# Mutating a nanobody against an IrrE-like domain

The target was an IrrE N-terminal-like domain-containing protein from the Parcubacteria group.

Target sequence: MEEINEKARIGASRNLARDLIKKCKIKEIPISLRVIITYLQSTHNLGVYSSVNFSDKLSGILVTIEDETGTKRRDEIHYNENHNWHRKRFSIAHEIGHLLFNTSCGESRFDLYNSKSPNETEANQFASELLMPLSFLKTDFKKGKINIKDLAWKYIVSEEAMGWKIASTNLLGKI

Starting nanobody (both chains numbered sequentially, without an antibody scheme): QVQLQESGGGLVQAGGSLRLSCAASGNISSTNYMGWYRQAPGKEREFVAAIIFDVGINYADSVKGRFTISRDNAKNTVYLQMNSLKPEDTAVYYCASGGGKYWGQGTQVTVSS

Computed backbone of the complex, before any changes:
């Protein structure tokens, strides 16, 4: 596995989120994770479970298990029920990123807590674009809707996440 | 490669208890995620419980409050304590390790009414 790209593929991560939104025919904000999960379940054996028994430091995990028959794969997203609504949405979107990049949880605790790895960066960029699609944000900006608190409420994300999205895409400089 | 062996199944009356064990051997560094699944005749295999390193535990809604998953690191063994058993808990119970192709062969649990 020495050929694995050590740098995060930011553009690919964002494009994958945009493609999923198109495939799900989502036209409205806030992005419905239920619609996305239902779509993914049509092509994946995917379970999504909340838990009240997570460490506060663990937001979620994707686990991949293959059947003993050797022909079937099951993926499971487990997420922390005790986190607030926007954090849970981001956690689920993050694990969907891992599903689509086939970068589920490794076999060590290092993989769980290494927030700076290329795989974690890719999953974060995917989740950000999925929940805050750039095309929808550009439309809101053209309509003069640029207040970060109002946008975070509309998109059901944290104010911090919306702030970083706007800054990283230079939306204020593009108006 | 990890090898998983379930034990502790059997016949029990409704309301009774059983304790299932899943012993891991081989490359045991991969057993940091362990899950229990079950399959009743004519049904698909379903999630029951999981222990995620030392940081998380999860249960299916149908078993919450009745089943408890735990781990003995010294024995590299994961347990499923099954209390207040119901006839609908009757199934073959499988242990699985995340991050690979690691399933046990299953142990039968039969709950009589």
């Amino acid at each position: 596995m020495e050929e694995i790209n050590e740098k995060a593929r930011i553009g690919a991560s964002r494009n994958l989120a945009r493609d999923l939104i198109k495939k799900c025919k989502i036209k409205e904000i806030p992005i419905s994770l239920r619609v996305i999960i239902t779509y993914l379940q049509s092509t994946h054996n995917l379970g999504v479970y909340s838990s009240v028994n997570f460490s506060d430091k663990l937001s979620g995990i994707l686990v991949t298990i293959e059947d003993e028959t050797g022909t079937k794969r099951r993926d499971e997203i487990h997420y922390n029920e005790n986190h607030n609504w926007h954090r849970k949405r981001f956690s689920i979107a993050h694990e969907i990123g891992h599903l689509l990049f086939n970068t589920s949880c490794g076999e060590s605790r290092f993989d769980l807590y290494n927030s700076k790895s290329p795989n974690e960066t890719e999953a974060n960029q995917f989740a950000s674009e999925l929940l805050m699609p750039l095309s929808f944000l550009k439309t809101d900006f053209k309509k003069g809707k640029i207040n970060i608190k109002d946008l975070a409420w509309k998109y059901i994300v944290s104010e911090e996440a919306m702030g970083w999205k706007i800054a990283s895409t230079n939306l204020l400089g593009k108006i | 490669q990890v090898q998983l062996q379930e034990s502790g199944g059997g016949l029990v009356q409704a309301g009774g208890s059983l304790r299932l064990s899943c012993a891991a051997s081989g490359n045991i560094s991969s057993t940091n995620y362990m899950g229990w699944y079950r399959q009743a005749p004519g049904k698909e295999r379903e999630f029951v419980a999981a222990i995620i390193f030392d940081v998380g535990i999860n249960y299916a809604d149908s078993v919450k409050g009745r089943f408890t998953i735990s781990r003995d690191n010294a024995k590299n063994t994961v347990y499923l304590q099954m209390n207040s058993l119901k006839p609908e808990d009757t199934a073959v119970y499988y242990c699985a390790s995340g991050g690979g192709k690691y399933w046990g062969q299953g142990t039968q649990v039969t709950v009589s009414s």

Every structure and mutational effect here was predicted by computer, not measured.

## 1. Phe53Ile and Gly98Asn

We began in the binder's CDR2, where Phe53 packed against the target's Glu107, Ser108, Arg109 and Leu112. Gly98, in CDR3, only grazed target residues 63 to 65.

Together, Phe53Ile and Gly98Asn were predicted to be deleterious. No reliable binding pose emerged. Isoleucine may have covered less surface than the ring, or asparagine may have crowded CDR3.

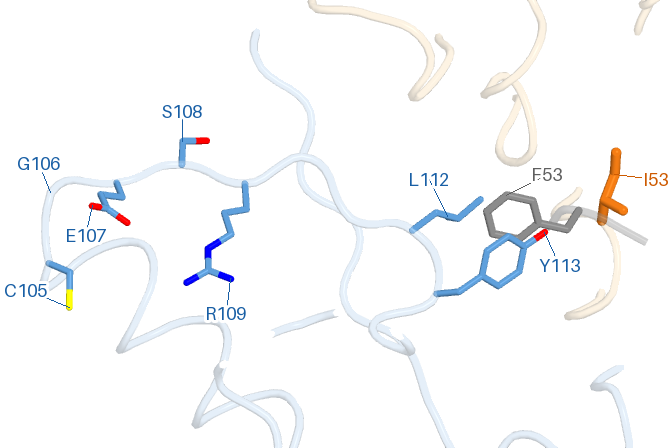
Phe53Ile near the target's Glu107, Arg109 and Leu112, with the old side chain gray, the new one orange and target residues blue. The close-ups each come from a single predicted structure, whose polar contacts are dashed; only those that persist from model to model count as bonds in the text.

## 2. Ser30Ala and Tyr59Gly

Next came two peripheral positions. Ser30 in CDR1 brushed the target's Glu107, and Tyr59 in CDR2 brushed its Asn53.

This candidate's mutations were predicted to be strongly deleterious, leaving the placement uncertain. Such faint contacts do not explain that, although glycine may have loosened the binder's own structure.

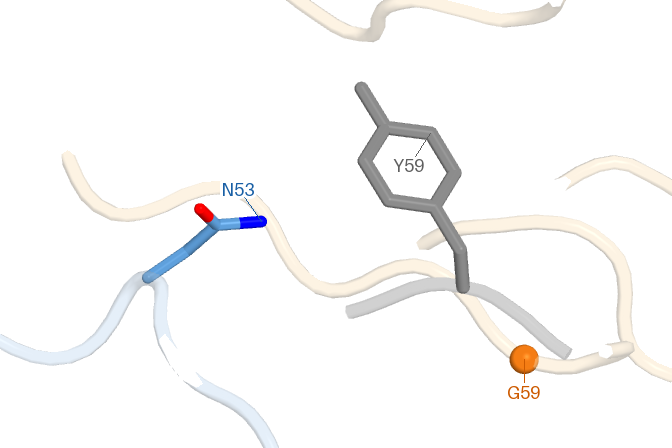
Tyr59Gly beside the target's Asn53.

## 3. Asn32Arg and Asn58Ser

In CDR1, Asn32 hydrogen-bonded to the backbone of the target's Glu107. In CDR2, Asn58 packed on the target's Ser51 and His78, with hydrogen bonds to His78 and the Ser50 backbone.

The pair was predicted to be beneficial, and this candidate became the current lead. Arg32 lay against the target's Phe110 and Leu112, while Ser58 hydrogen-bonded to its Ser51 and His78. The pose shifted, costing the binder's Ile52 and Phe53 some packing but giving framework Arg45 a salt bridge to the target's Glu68. Perhaps the shorter serine let the binder settle differently, though neither mutation was isolated.

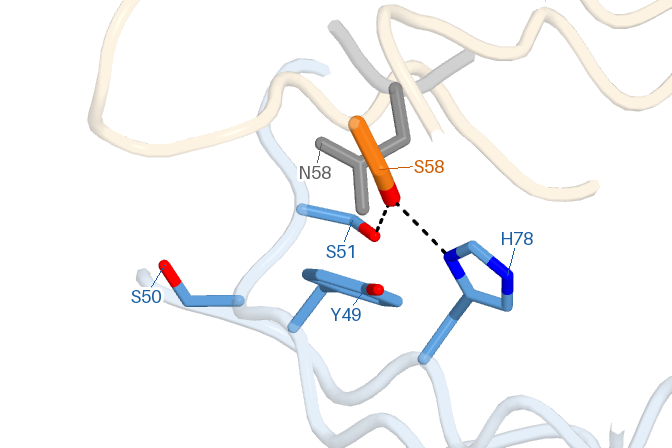
Asn58Ser among the target's Ser50, Ser51 and His78.

## 4. Ile52Thr, Ser58Asn and Gly99Phe

In the current lead, Ile52 of CDR2 packed on the target's His78 and Phe110, and Ser58 bonded to its Ser51 and His78. Gly99 of CDR3 made a backbone hydrogen bond with the target's Glu66.

The combination was predicted to be highly deleterious, with no dependable pose. Asparagine had been accommodated at 58 originally, so weaker packing from threonine or crowding by phenylalanine seemed at least as plausible a cause.

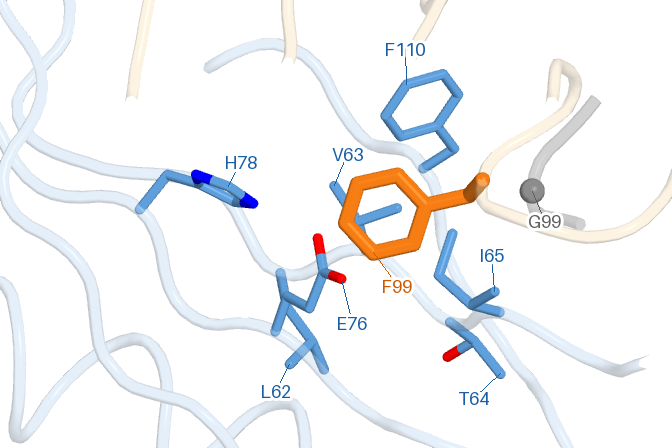
Gly99Phe laid onto the earlier pose, near the target's Thr64, Ile65 and Phe110.

## 5. Tyr33Ile and Asp54Tyr

Tyr33 in CDR1 did two jobs, packing on the target's Val63 and Ile65 and hydrogen-bonding to its Glu76. Asp54 in CDR2 scarcely reached the target's Ser55 and Leu58.

These mutations were predicted to be severely deleterious, and the binder could not be placed with confidence. Isoleucine offers neither a ring nor a hydroxyl, making position 33 the likelier source.

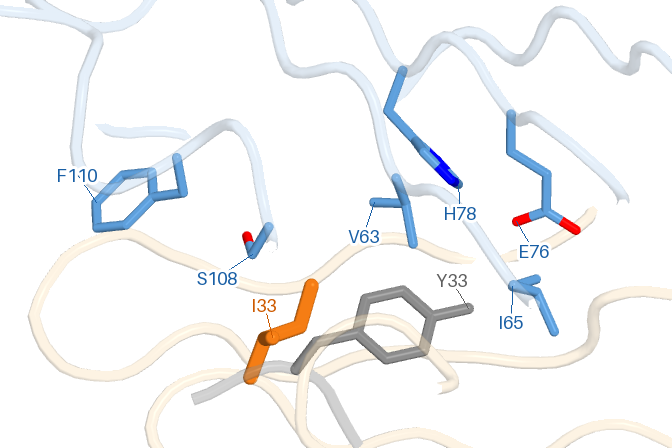
Tyr33Ile facing the target's Val63, Ile65 and Glu76.

## 6. Tyr33Phe, Ser58Glu and Gly99Pro

This candidate kept the ring at 33 but removed the hydroxyl that bonded to the target's Glu76. It also replaced Ser58, partner to the target's Ser51 and His78, and Gly99, backbone partner to its Glu66.

The prediction was strongly deleterious, and no clear pose formed. Any of the three could have contributed, since glutamate is much longer than serine and proline has no backbone NH to donate.

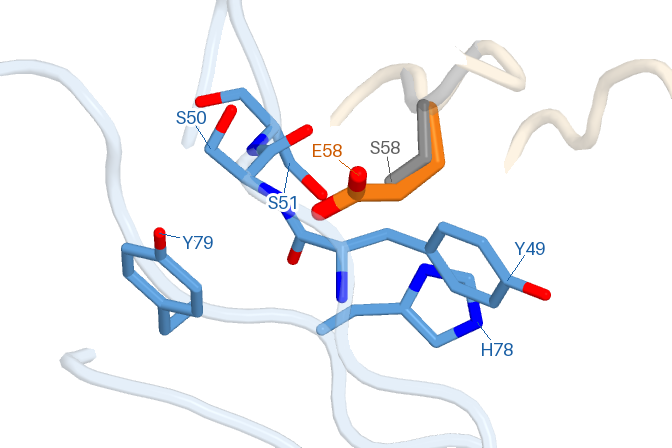
Ser58Glu laid onto the earlier pose, beside the target's Ser51 and His78.

## 7. Arg32Tyr, Tyr33Glu and Asp54Asn

Here the binder's Arg32 had rested on the target's Phe110 and Leu112, and Tyr33 had bridged its Val63, Ile65 and Glu76. Asp54 had made little contact.

All three together were predicted to be very deleterious, yielding no trustworthy pose. Glutamate at 33 would put a negative charge beside two hydrophobic residues and another carboxylate, probably a poor match.

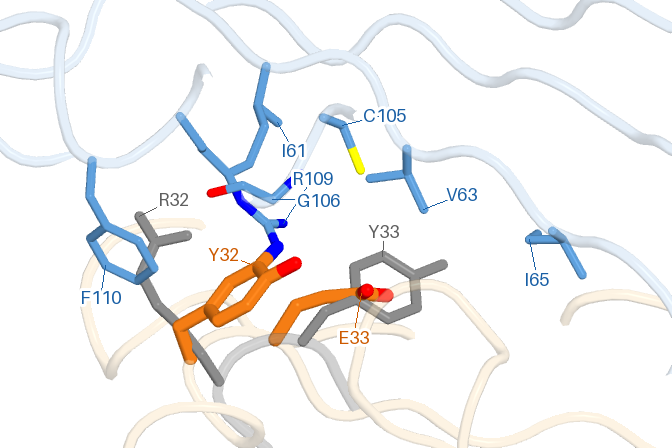
Arg32Tyr and Tyr33Glu near the target's Val63, Ile65 and Phe110.

## 8. Asp54Tyr, Gly56Leu and Gly99Val

Now three positions gained bulk. In CDR2, Asp54 skimmed the target's Ser55 and Leu58, and Gly56 skimmed its residues 52 to 54. Gly99 bonded to the backbone of the target's Glu66.

The net effect was predicted to be neutral, so the current lead stayed. Leu56 packed on the target's Phe54 and Val99 on its Phe110, while Tyr54 found no stable partner. The binder's Phe53 gained packing and Val55 lost some, so the changes may have cancelled. Tolerance of Tyr54 here also pointed toward Tyr33Ile as candidate 5's problem.

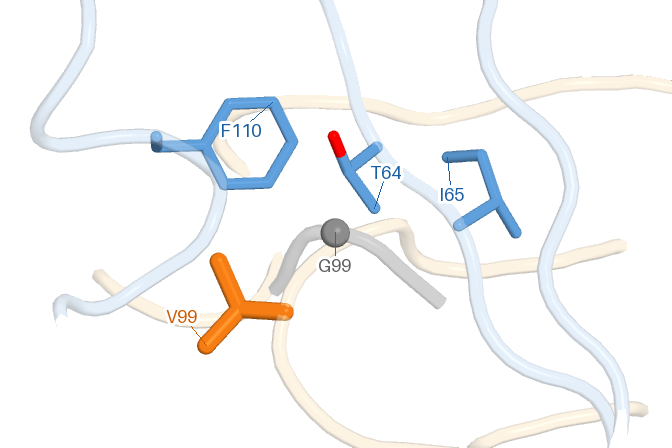
Gly99Val near the target's Thr64, Ile65 and Phe110.

## 9. Asp54Lys and Val55Lys

Beside the lightly engaged Asp54, the binder's Val55 packed on the target's Phe54, Leu58 and Ile61 and made a backbone hydrogen bond with its Ser55.

Two lysines here were predicted to be highly deleterious. The pose became uncertain, plausibly because a charge at 55 was costly against that hydrophobic patch.

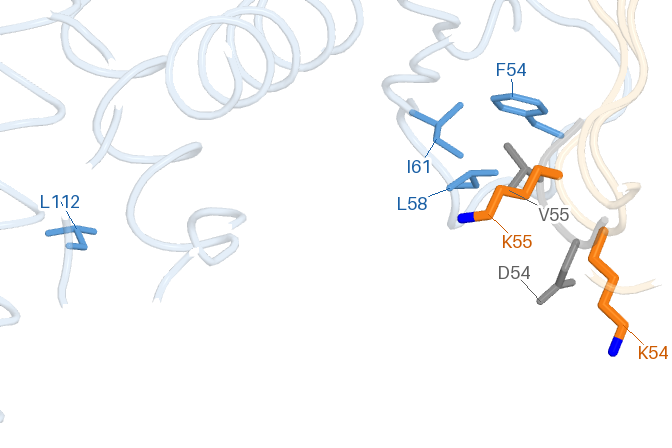
Val55Lys and Asp54Lys near the target's Phe54, Leu58 and Ile61.

## 10. Val55Ser and Ser58Ala

This candidate moved a hydroxyl, adding one at Val55, on the target's hydrophobic patch, and removing one from Ser58, which bonded to the target's Ser51 and His78.

The exchange was predicted to be deleterious. In a shifted pose, Ser55 hydrogen-bonded to the backbone of the target's Asn53, and Ala58 merely packed on its Ser51. The binder's Tyr37 and Ile52 gained packing, but Arg45 lost its salt bridge and Phe47 left the target's His78. The new bond apparently did not repay the losses.

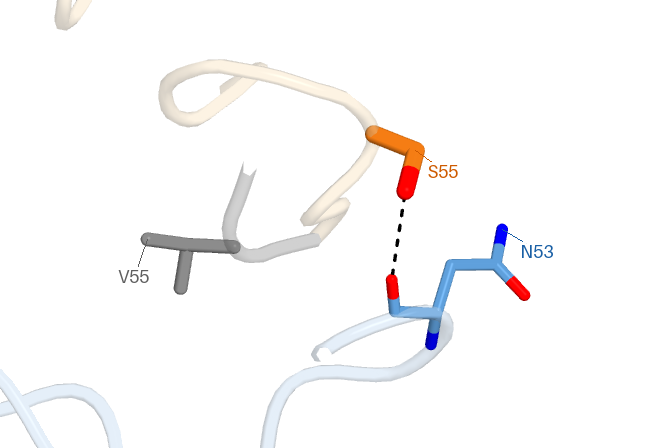
Val55Ser beside the target's Asn53, with the earlier binder laid onto the new pose.

## 11. Tyr33Phe and Ile52Asp

We returned to the binder's Tyr33, which lay on the target's Val63 and Ile65 and bonded to its Glu76. Ile52 packed on the target's His78 and Phe110.

A strongly deleterious effect was predicted, without a settled pose. Losing the hydroxyl could have mattered, as could burying aspartate against aromatic rings.

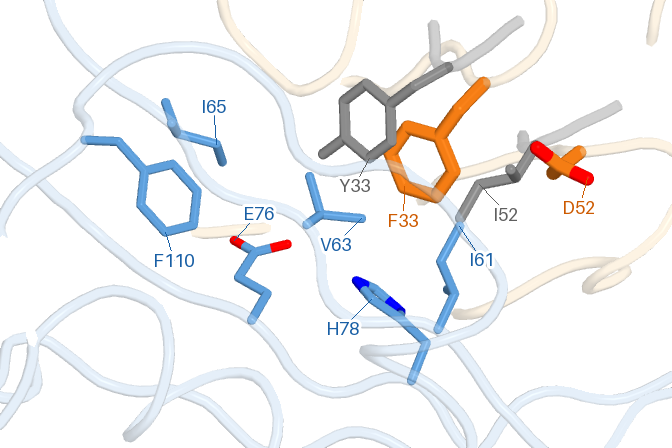
Tyr33Phe and Ile52Asp near the target's Glu76, His78 and Phe110.

## 12. Ile57Val and Ser58Asn

Ile57 in CDR2 packed on the target's Val52 and paired with its backbone. Next door, Ser58 bonded to the target's Ser51 and His78.

These modest mutations were predicted to be severely deleterious, and no convincing pose remained. Valine should still permit backbone pairing, so asparagine may have fitted poorly after candidate 3's shift, but the contacts left this unresolved.

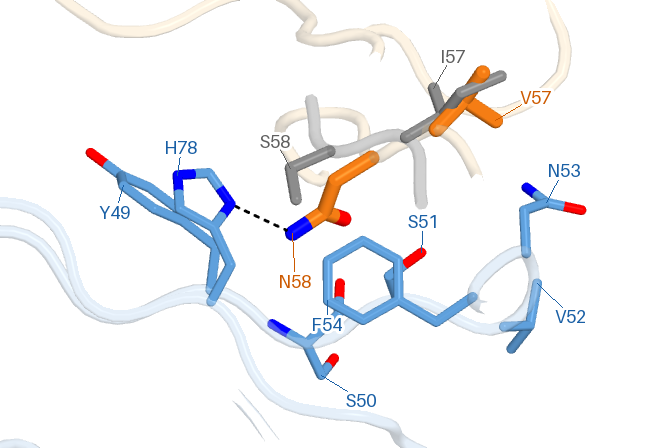
Ser58Asn and Ile57Val along the target's Ser51, Val52 and His78.

## 13. Arg32Thr, Val55Thr and Lys101Arg

This candidate touched all three CDRs. Arg32 had packed on the target's Phe110 and Leu112, and Val55 on its Phe54, Leu58 and Ile61. Lys101 had only grazed the target's Glu66.

The trio was predicted to be beneficial and became the current lead. Thr32 held no lasting contact, Arg101 brushed the target's Glu66, Thr69 and Gly70, and Thr55 hydrogen-bonded to its Asn53 backbone. The binder's Ile52 and Phe53 took over the hydrophobic patch, while its Lys64 lost a bond to the target's Ser50.

Serine at 55 had made the same Asn53 bond in candidate 10. Threonine's extra methyl or the retained Ser58 might explain the difference, but no single mutation can take the credit.

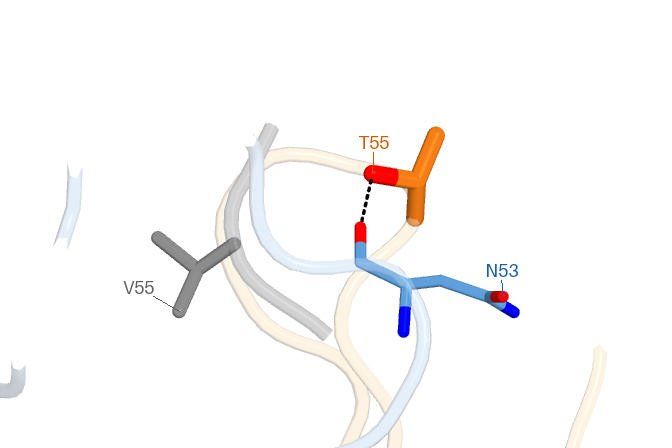
Val55Thr beside the target's Asn53, with the earlier binder laid onto the new pose.

## 14. Thr32Gly and Gly56Lys

Neither binder residue had much contact: Thr32 had no regular partner, and Gly56 only skirted the target's Val52, Asn53 and Phe54.

The mutations were predicted to be very deleterious, leaving the pose unresolved. Leucine had been tolerated at 56, so lysine's charge, or a more flexible CDR1, seemed likelier than bulk alone.

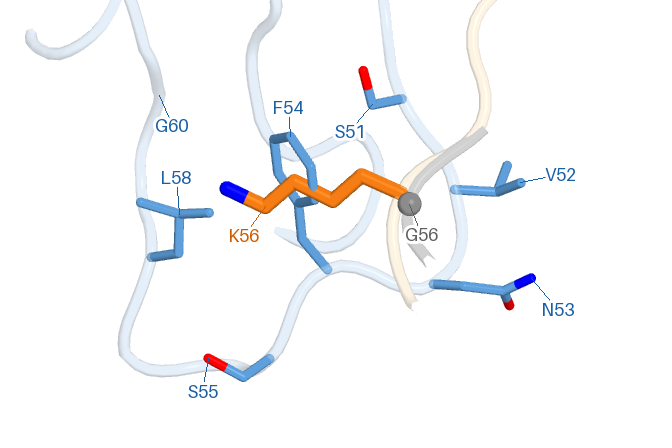
Gly56Lys laid onto the earlier pose, near the target's Val52, Asn53 and Phe54.

## 15. Thr32Arg and Ile57Glu

Arginine returned in place of the unengaged Thr32. Glutamate replaced Ile57, whose backbone paired with the target's Val52.

This combination was predicted to be beneficial, giving a new current lead. Glu57 kept the backbone pairing, packed on the target's Val52 and added a hydrogen bond to its Asn53. The binder's Tyr33 and Arg101 gained packing on the target's His78 and Glu66, respectively. Arg32 made no steady contact, so glutamate, with a stem for packing and a polar tip, was the likelier contributor.

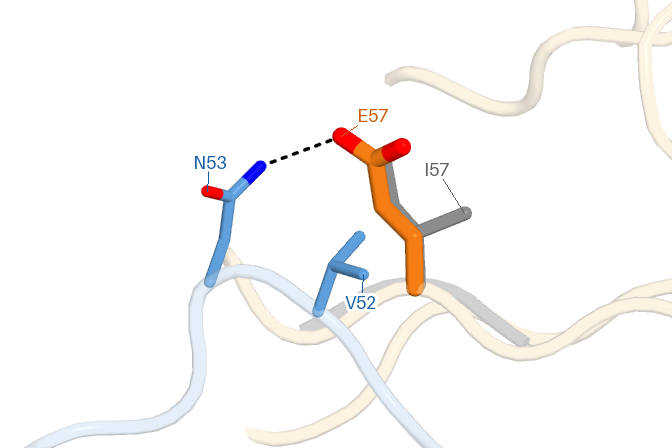
Ile57Glu beside the target's Val52 and Asn53.

## 16. Arg32Asn, Ile52Leu and Ser58Ala

The binder's Arg32 lacked a stable partner, Ile52 packed on the target's Phe54 and His78, and Ser58 bonded to its Ser51 and His78.

The set was predicted to be strongly deleterious, with no reliable pose. Alanine removed hydrogen bonding while leucine changed the branching, possibly disturbing two contacts with the target's His78 at once.

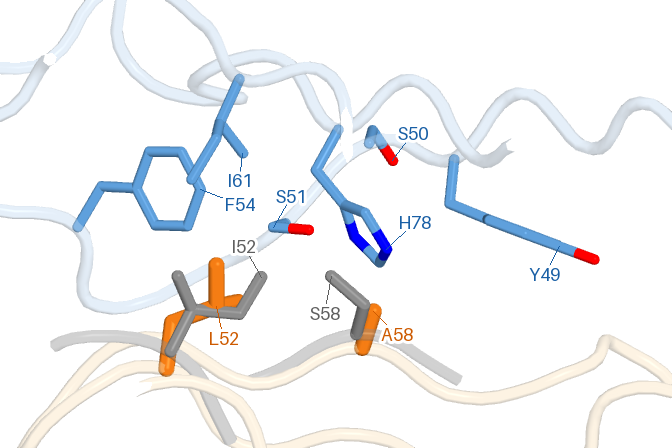
Ile52Leu and Ser58Ala around the target's Ser51, Phe54 and His78.

## What the predictions favor

Candidate 15 was best overall, carrying Asn32Arg, Val55Thr, Ile57Glu, Asn58Ser and Lys101Arg. Its predicted interface was confident and far better than the start's.

Final sequence: QVQLQESGGGLVQAGGSLRLSCAASGNISSTRYMGWYRQAPGKEREFVAAIIFDTGESYADSVKGRFTISRDNAKNTVYLQMNSLKPEDTAVYYCASGGGRYWGQGTQVTVSS

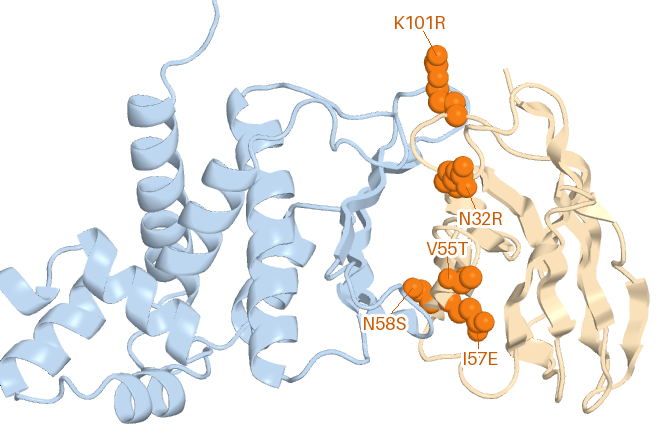
The final complex, with the target pale blue, the binder pale orange and side chains differing from the start as orange spheres.

The predictions favored a binder that followed the target's strands through backbone hydrogen bonds: Glu57 with target Val52, and Gly99 and Gly100 with target Thr64 and Glu66. Tyr33 supplied a ring for the target's Val63 and Ile65 and a hydroxyl for its Glu76.

In CDR2, they favored hydrophobic Ile52 and Phe53 over the target's Phe54, Leu58 and Ile61. Polar Thr55 and Glu57 suited its Asn53, and a small hydroxyl at 58 suited its Ser51 and His78.

The framework, never mutated, contributed Tyr37 bonding to the target's Glu76, aromatic packing from Phe47 and Trp103, and salt bridges from Glu44 and Arg45 to the target's Lys72 and Glu68. Arg101 lay along the same target loop as Glu68.

Because mutations always came in groups, the cautions are inferences. The predictions argued against replacing Tyr33, Ile52 or Ser58, putting lysine at 55 or 56, and forcing phenylalanine or proline into position 99.